# Designing a minibinder for AsnC

The target is the regulatory protein AsnC from Escherichia coli O6:H1.

Target sequence: MENYLIDNLDRGILEALMGNARTAYAELAKQFGVSPGTIHVRVEKMKQAGIITGARIDVSPKQLGYDVGCFIGIILKSAKDYPSALAKLESLDEVTEAYYTTGHYSIFIKVMCRSIDALQHVLINKIQTIDEIQSTETLIVLQNPIMRTIKP

Starting binder sequence: ELTLNLTPLNQKEEVDGYEYVEFEDPDDDDGTTYYFFYNPDDDSWMVSIEEEDGYTYSYYDDDDDDYYDYYEVRSIVRQLKRAGEEFLSQ

Modelled complex:
């Protein structure tokens, strides 16, 4: 596996494409004073290195009717239960993120639901039925005012 | 009948170890630009097709298992590869 070190041109390309993935490579070439071929090759090298992992549209879960978001802290009965617990959590469509953390919780997940009733159903019938789980704590998200990614 | 009239837009150029040429089809005014890249170190190639709205497709010499959904895309890639190889050979 080749270790690709990005330079200032690569950073500029990434910033532009992170802001608009449909930015024309010819436009980037003009902006940075390089040939279009250079942009194409740099993007390809960053893809092969795993720096560029894909392109996606931004979607509002709230406008799709997902009115309730929460984090759930999970304490496992035993640390050895992590792989099997994760596999069961991964099968649940309502779980959109999962983290293996240090501290009080073993796993910290994000859940998106259409309503409080739907959240109750997920908690009782899908999460709390997982044998590996000792206990959970649910933190309902009231606001998400900062949502941005890192600078390359 | 979907034959591209690939007209070179640049002289032979090298970028990061690849030789490349870009083409347009002057019979098609949709703003599409076609690229062929050749790596002389391992004899590999890549093509890229950039549409006017910025959407870019890339195809590689090891995409043999990716028979295209329709014949037109395969024909475009084949024509671009031939034109690029001919241009880069001099």
């Amino acid at each position: 596996m080749e270790n690709y070190l990005i330079d200032n041109l690569d950073r500029g390309i990434l910033e532009a494409l992170m802001g608009n993935a449909r930015t024309a490579y010819a436009e980037l070439a003009k902006q940075f004073g390089v040939s279009p071929g250079t942009i194409h090759v740099r993007v390809e090298k960053m893809k092969q290195a795993g720096i560029i992992t894909g392109a996606r549209i931004d979607v509002s879960p709230k406008q799709l009717g997902y009115d309730v978001g929460c984090f759930i802290g999970i304490i496992l009965k035993s640390a050895k239960d992590y792989p099997s617990a994760l596999a069961k959590l991964e099968s649940l469509d309502e779980v959109t993120e999962a983290y293996y953390t240090t501290g009080h919780y073993s796993i910290f997940i994000k859940v998106m639901c259409r309503s409080i009733d739907a959240l109750q159903h997920v908690l009782i019938n899908k999460i709390q039925t997982i044998d590996e789980i000792q206990s959970t704590e649910t933190l309902i998200v009231l606001q998400n005012p900062i949502m941005r990614t890192i600078k390359p | 009948e979907l034959t591209l009239n690939l007209t070179p837009l640049n002289q032979k150029e090298e970028v990061d170890g690849y030789e490349y040429v870009e083409f347009e089809d002057p019979d098609d005014d949709d703003g599409t630009t076609y690229y062929f890249f050749y790596n002389p170190d391992d004899d590999s190639w890549m093509v890229s097709i950039e549409e006017e709205d910025g959407y870019t497709y890339s195809y590689y010499d090891d995409d043999d298992d990716d028979y295209y959904d329709y014949y037109e895309v395969r024909s475009i890639v084949r024509q671009l590869k031939r034109a690029g190889e001919e241009f880069l050979s001099q």

All structures and effects on binding here are computed predictions, not measurements.

## Binder strands, helix and loops

Q: Trial 1 makes E22Y in the binder's second strand and T56M in its fifth. The starting design has no reliable placement on the target, so neither old residue has known contacts. Is the pair predicted to help or harm binding?

A: It is predicted to harm binding. The variant cannot be placed reliably either, so contacts offer no explanation. The starting design remains the baseline, the best design so far.

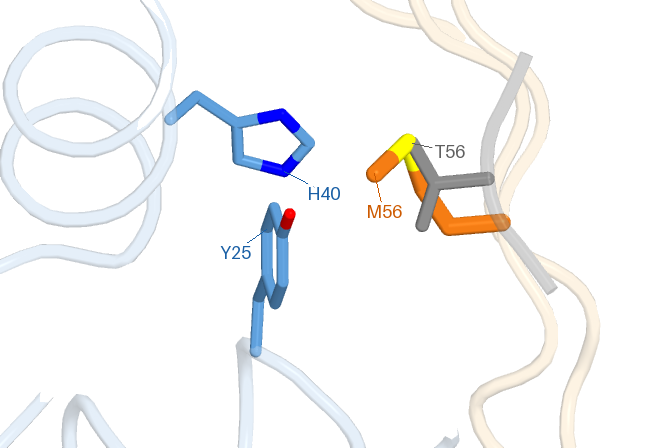
T56M is shown with target Y25 and H40, with the old side chain in gray, the new one in orange and target residues in blue. Here and below, any dashes link polar atoms that lie close in one sampled model; the discussion ignores those that don't recur across predictions.

Q: Trial 2 makes S89A in the binder's helix, again with no known contacts for the old residue. Is this variant expected to keep, gain or lose binding?

A: Predicted binding stays about level. The binder's position is still uncertain, and the substitution is not carried forward.

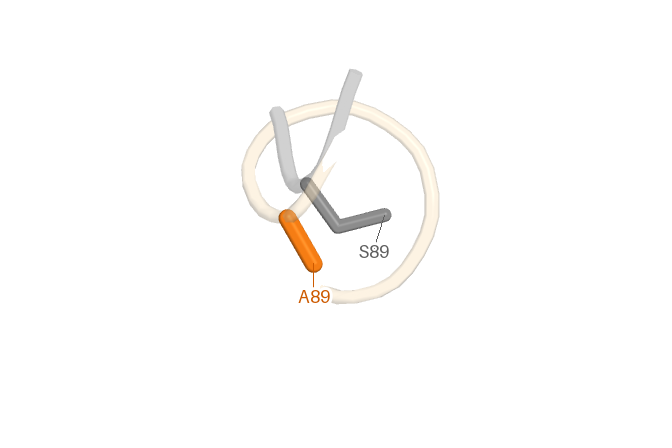
S89A is shown, with no target residue near enough to draw.

Q: Trial 3 makes D16E in a binder loop, where the aspartate's partners are likewise unknown. Would the design be a poorer binder in the prediction?

A: No, it is predicted to be a better one. The binder now takes a defined position, with E16 lying against target V41 and R42 and forming salt bridges to R42 and K45. Glutamate carries the same charge as aspartate on a side chain one carbon longer, which probably lets it reach both basic residues. D16E enters the baseline.

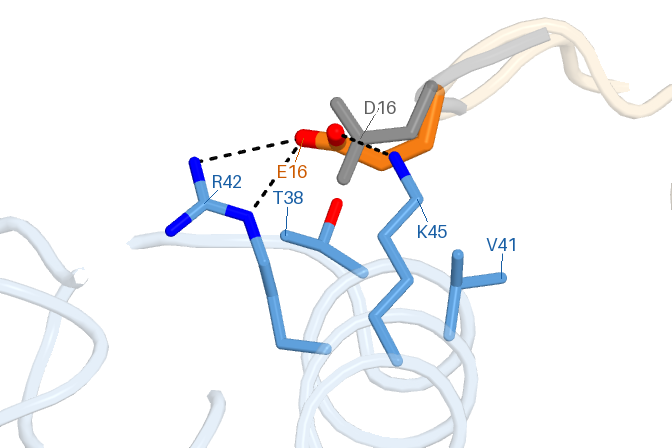
D16E is shown with target T38, V41, R42 and K45.

## The surface facing target R22, Y25 and E44

Q: Trial 4 combines E22L, D53R and G54D. Binder E22 rests on target P36, binder D53 forms a salt bridge with target R22, and binder G54 grazes target R22, T23 and A24. On predicted binding, keep or toss?

A: Toss; predicted binding worsens, and the binder loses its defined position. D53R puts a positive charge beside the target's arginine, a plausible source of repulsion, but the other substitutions could also contribute.

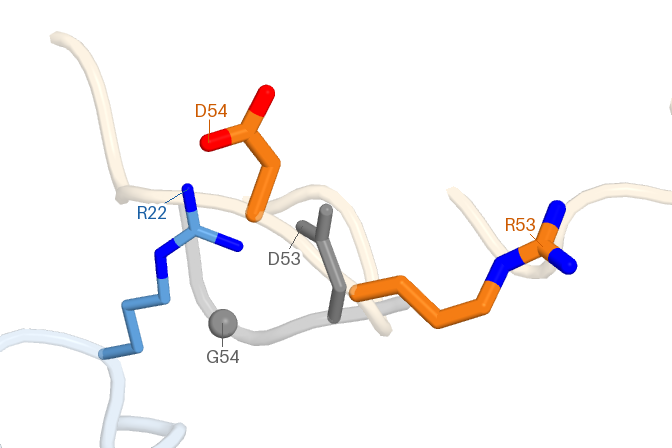
G54D and D53R are shown with target R22, with the old binder laid onto the new pose.

Q: Trial 5 makes S58T in the binder's fifth strand, where the serine has no consistent target partner. Does this make the modelled association less stable?

A: No, the modelled association becomes slightly more stable. T58 brushes target E44. Elsewhere, binder M46 and Y55 gain contact with target V41 and R22 respectively, while binder E50 leaves target A24. Threonine suits strands and may steady the sheet a little. S58T joins the baseline.

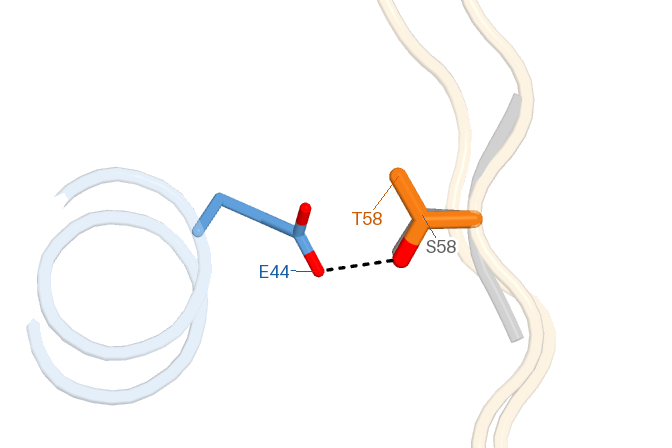
S58T is shown with target E44.

Q: Consider trial 6, F37Y with Y60K. Binder F37 sits against target G37, H40 and V41, while binder Y60 touches and hydrogen-bonds to target E44. Does the pair raise, lower or preserve predicted binding?

A: It lowers predicted binding greatly, and no dependable placement remains. One substitution adds a hydroxyl to a packed ring and the other removes a ring beside E44. This trial cannot separate their effects, and neither is kept.

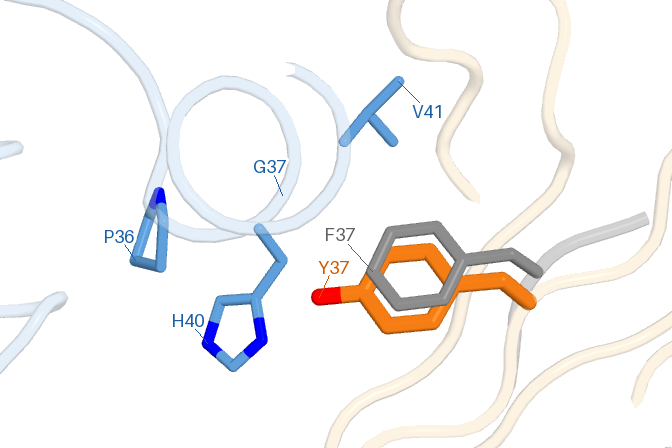
F37Y is shown with target P36, G37, H40 and V41.

Q: Trial 7 pairs E50A with T56V. Both old binder residues lie against target Y25, and E50 also hydrogen-bonds to its backbone. Are these substitutions predicted to help or harm binding?

A: They are predicted to help. V56 keeps the contact with Y25, while A50 only skims target H40. Valine may suit the aromatic ring better, or removing the glutamate may avoid the cost of partly burying a charge. Neither substitution is tested alone, and both enter the baseline.

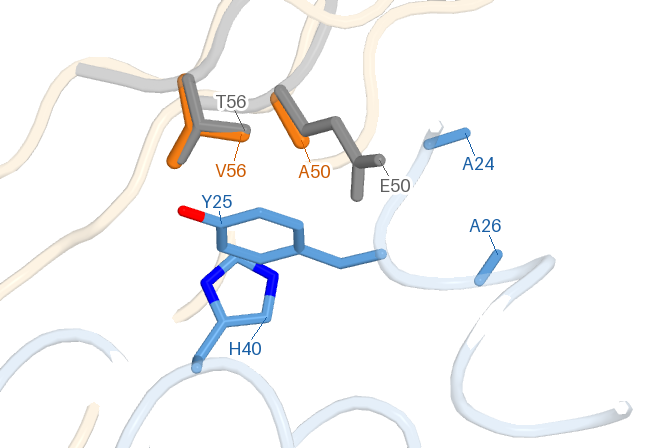
E50A and T56V are shown with target A24, Y25, A26 and H40.

Q: Trial 8 makes Y55S and V56T. Binder Y55 leans on target R22 and hydrogen-bonds to it, and binder V56 meets target Y25. Should we expect the variant to keep, gain or lose binding?

A: It is expected to keep about the same binding. S55 still hydrogen-bonds to R22, and T56 still meets Y25. Binder E13 gains a hydrogen bond to target S35, while binder T58 loses its hold on target E44. This hints that valine is not essential to the gain in trial 7, although Y55S clouds the comparison. The baseline stands.

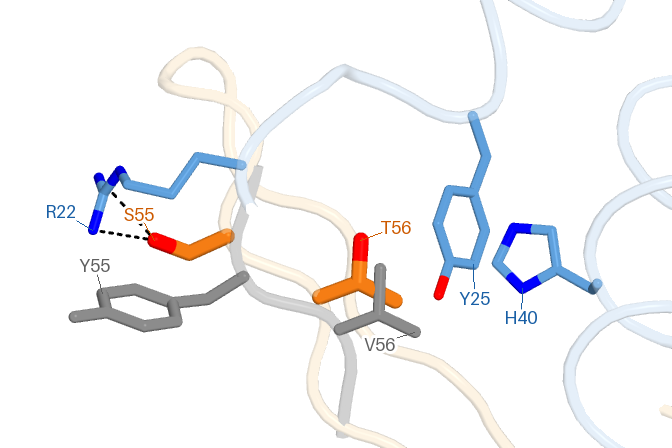
V56T and Y55S are shown with target R22, Y25 and H40.

## Along the target helix from P36 to Q48

Q: Suppose V15Y and E16W are present, as in trial 9. Binder V15 contacts target G37 and T38, and binder E16 touches target V41 and pairs with R42 and K45. Would this be a poorer binder in the prediction?

A: Yes, it is predicted to be far poorer, with no trustworthy placement. Tryptophan cannot form the salt bridges, and two large rings may crowd the target helix. Both substitutions are dropped.

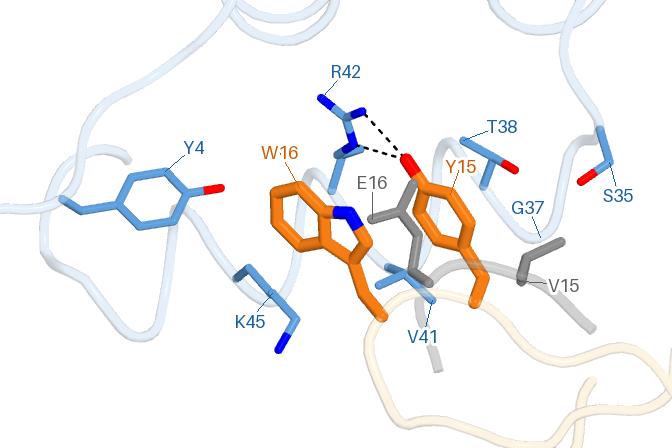
E16W and V15Y are shown with target residues including G37, T38, V41, R42 and K45.

Q: Trial 10 makes F37Y alone, changing the binder ring that covers target G37, H40 and V41. Going by computed binding, keep or toss?

A: Toss; computed binding worsens sharply, and the binder's position becomes uncertain. The only addition is a hydroxyl, which probably lacks either room or a hydrogen-bond partner here. F37Y could therefore account for the loss in trial 6, leaving the effect of Y60K unknown.

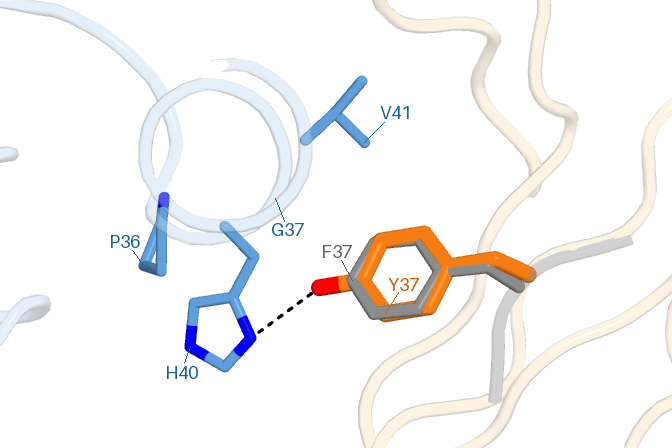
F37Y is shown beside target P36, G37, H40 and V41.

Q: Trial 11 makes T58K, replacing a binder threonine that touches and hydrogen-bonds to target E44. Is the association predicted to become less stable?

A: No, predicted stability is about the same. K58 lies against E44 but forms no salt bridge, despite their opposite charges. Binder V56 gains contact with target H40, while binder V15 loses target T38 and binder Y55 loses target R22. These shifts may roughly balance, and the baseline retains T58.

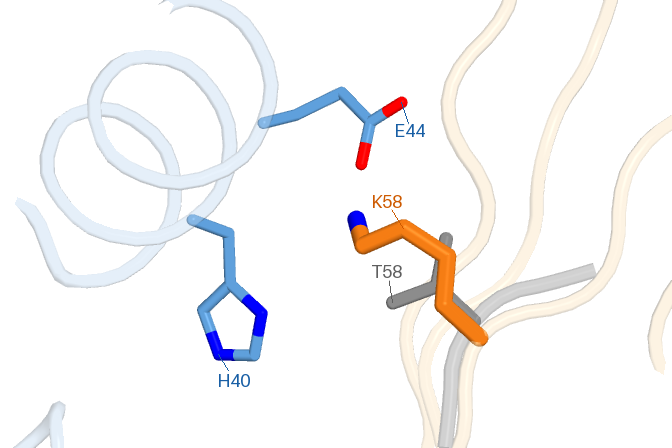
T58K is shown with target H40 and E44.

Q: Consider trial 12, which makes D30E and Y67D in binder loops and F36L in the third strand. None of the old residues touches the target consistently. Is predicted binding raised, lowered or preserved?

A: Predicted binding is preserved, probably because the new residues also lack lasting target contacts. Binder S48 and V56 pick up target H40, and binder V15 loses target T38. The baseline does not change.

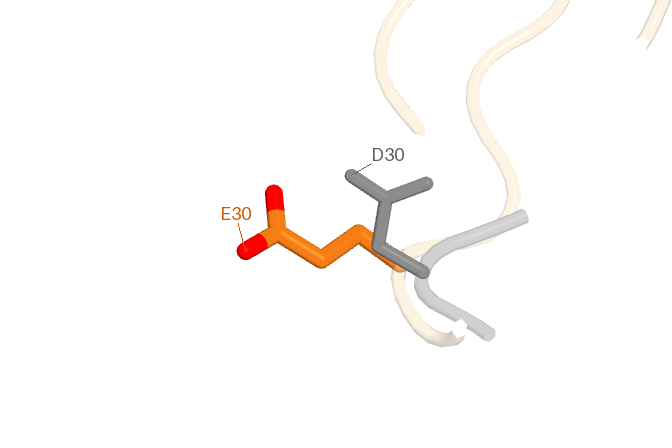
D30E is shown, with no target residue close enough to appear.

Q: Trial 13 combines V15H, E16Y and T58K. Binder V15 meets target G37 and T38, binder E16 forms salt bridges with target R42 and K45, and binder T58 hydrogen-bonds to target E44. Does the set help or harm predicted binding?

A: It harms predicted binding severely, leaving no reliable pose, and is discarded. T58K alone makes little difference, so suspicion falls on positions 15 and 16. As in trial 9, rings replace both the small valine and the charged glutamate, so crowding, lost salt bridges or both may be responsible.

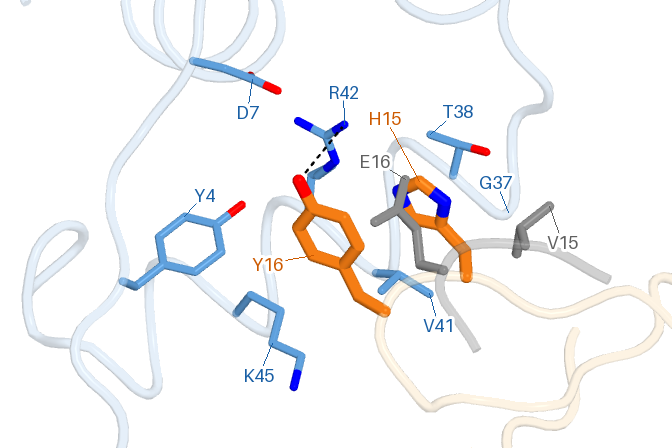
E16Y and V15H are shown with target residues including G37, T38, V41, R42 and K45.

## Beside target R22 and H40

Q: Trial 14 makes D53E, lengthening the binder loop residue that forms a salt bridge with target R22. Is the variant expected to keep, gain or lose binding?

A: It is expected to bind about as well. E53 makes a backbone hydrogen bond to R22 in place of the salt bridge, which may compensate. Binder Y55 loses its hydrogen bond to R22, and binder V15 loses target T38. The baseline keeps D53.

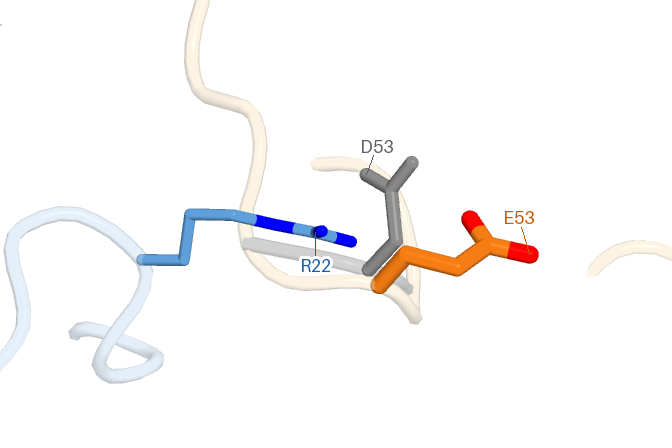
D53E is shown with target R22.

Q: Suppose T7V, Y35N and D61S are present, as in trial 15. Binder Y35 rests on target P36 and H40, while binder loop residues T7 and D61 have no regular target partners. Would predicted binding be poorer?

A: No, predicted binding is better. N35 touches only H40, and V7 and S61 make no lasting target contact. Binder E13 gains a hydrogen bond to target S35, and binder S48 settles against H40. Binder V15 loses target T38, and binder Y55 loses its hydrogen bond to target R22. A smaller residue at position 35 may let the sheet sit more favorably, but no substitution can be credited alone. All three enter the baseline.

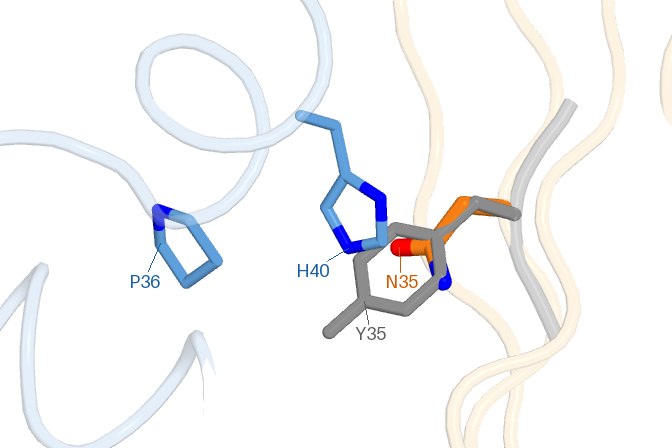
Y35N is shown with target P36 and H40.

## The whole interface

The best design comes from trial 15 and carries T7V, D16E, Y35N, E50A, T56V, S58T and D61S. It is predicted to bind far better than the start, with moderate confidence in the modelled interface.

Final binder sequence: ELTLNLVPLNQKEEVEGYEYVEFEDPDDDDGTTYNFFYNPDDDSWMVSIAEEDGYVYTYYSDDDDDYYDYYEVRSIVRQLKRAGEEFLSQ

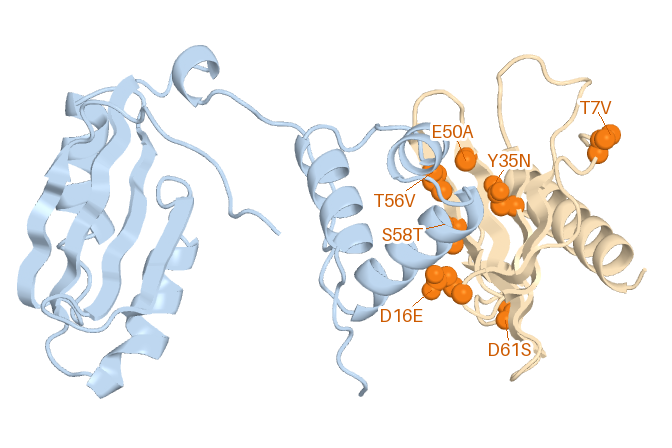
The final complex is shown with the target in pale blue, the binder in pale orange and side chains that differ from the start as orange spheres.

The predictions favor a binder sheet laid against the target helix, with glutamate at binder position 16 to reach target R42 and K45, and phenylalanine at 37 to cover target G37, H40 and V41. Binder V15, Y18 and Y20 add packing on G37 and V41. Hydrogen bonds run from binder E13 to target S35, from binder S48 to target H40, and from binder T58 and Y60 to target E44, with Y60 also reaching Q48.

Near target R22 and Y25, the predictions favor binder A50 together with V56, and accept either acidic residue at 53. Binder positions 55, 56 and 58 tolerate some variation. The predictions argue most strongly against tyrosine at 37 and against rings at 15 and 16 together. A positive charge at 53 and lysine at 60 also warrant caution, though each appears only alongside other substitutions.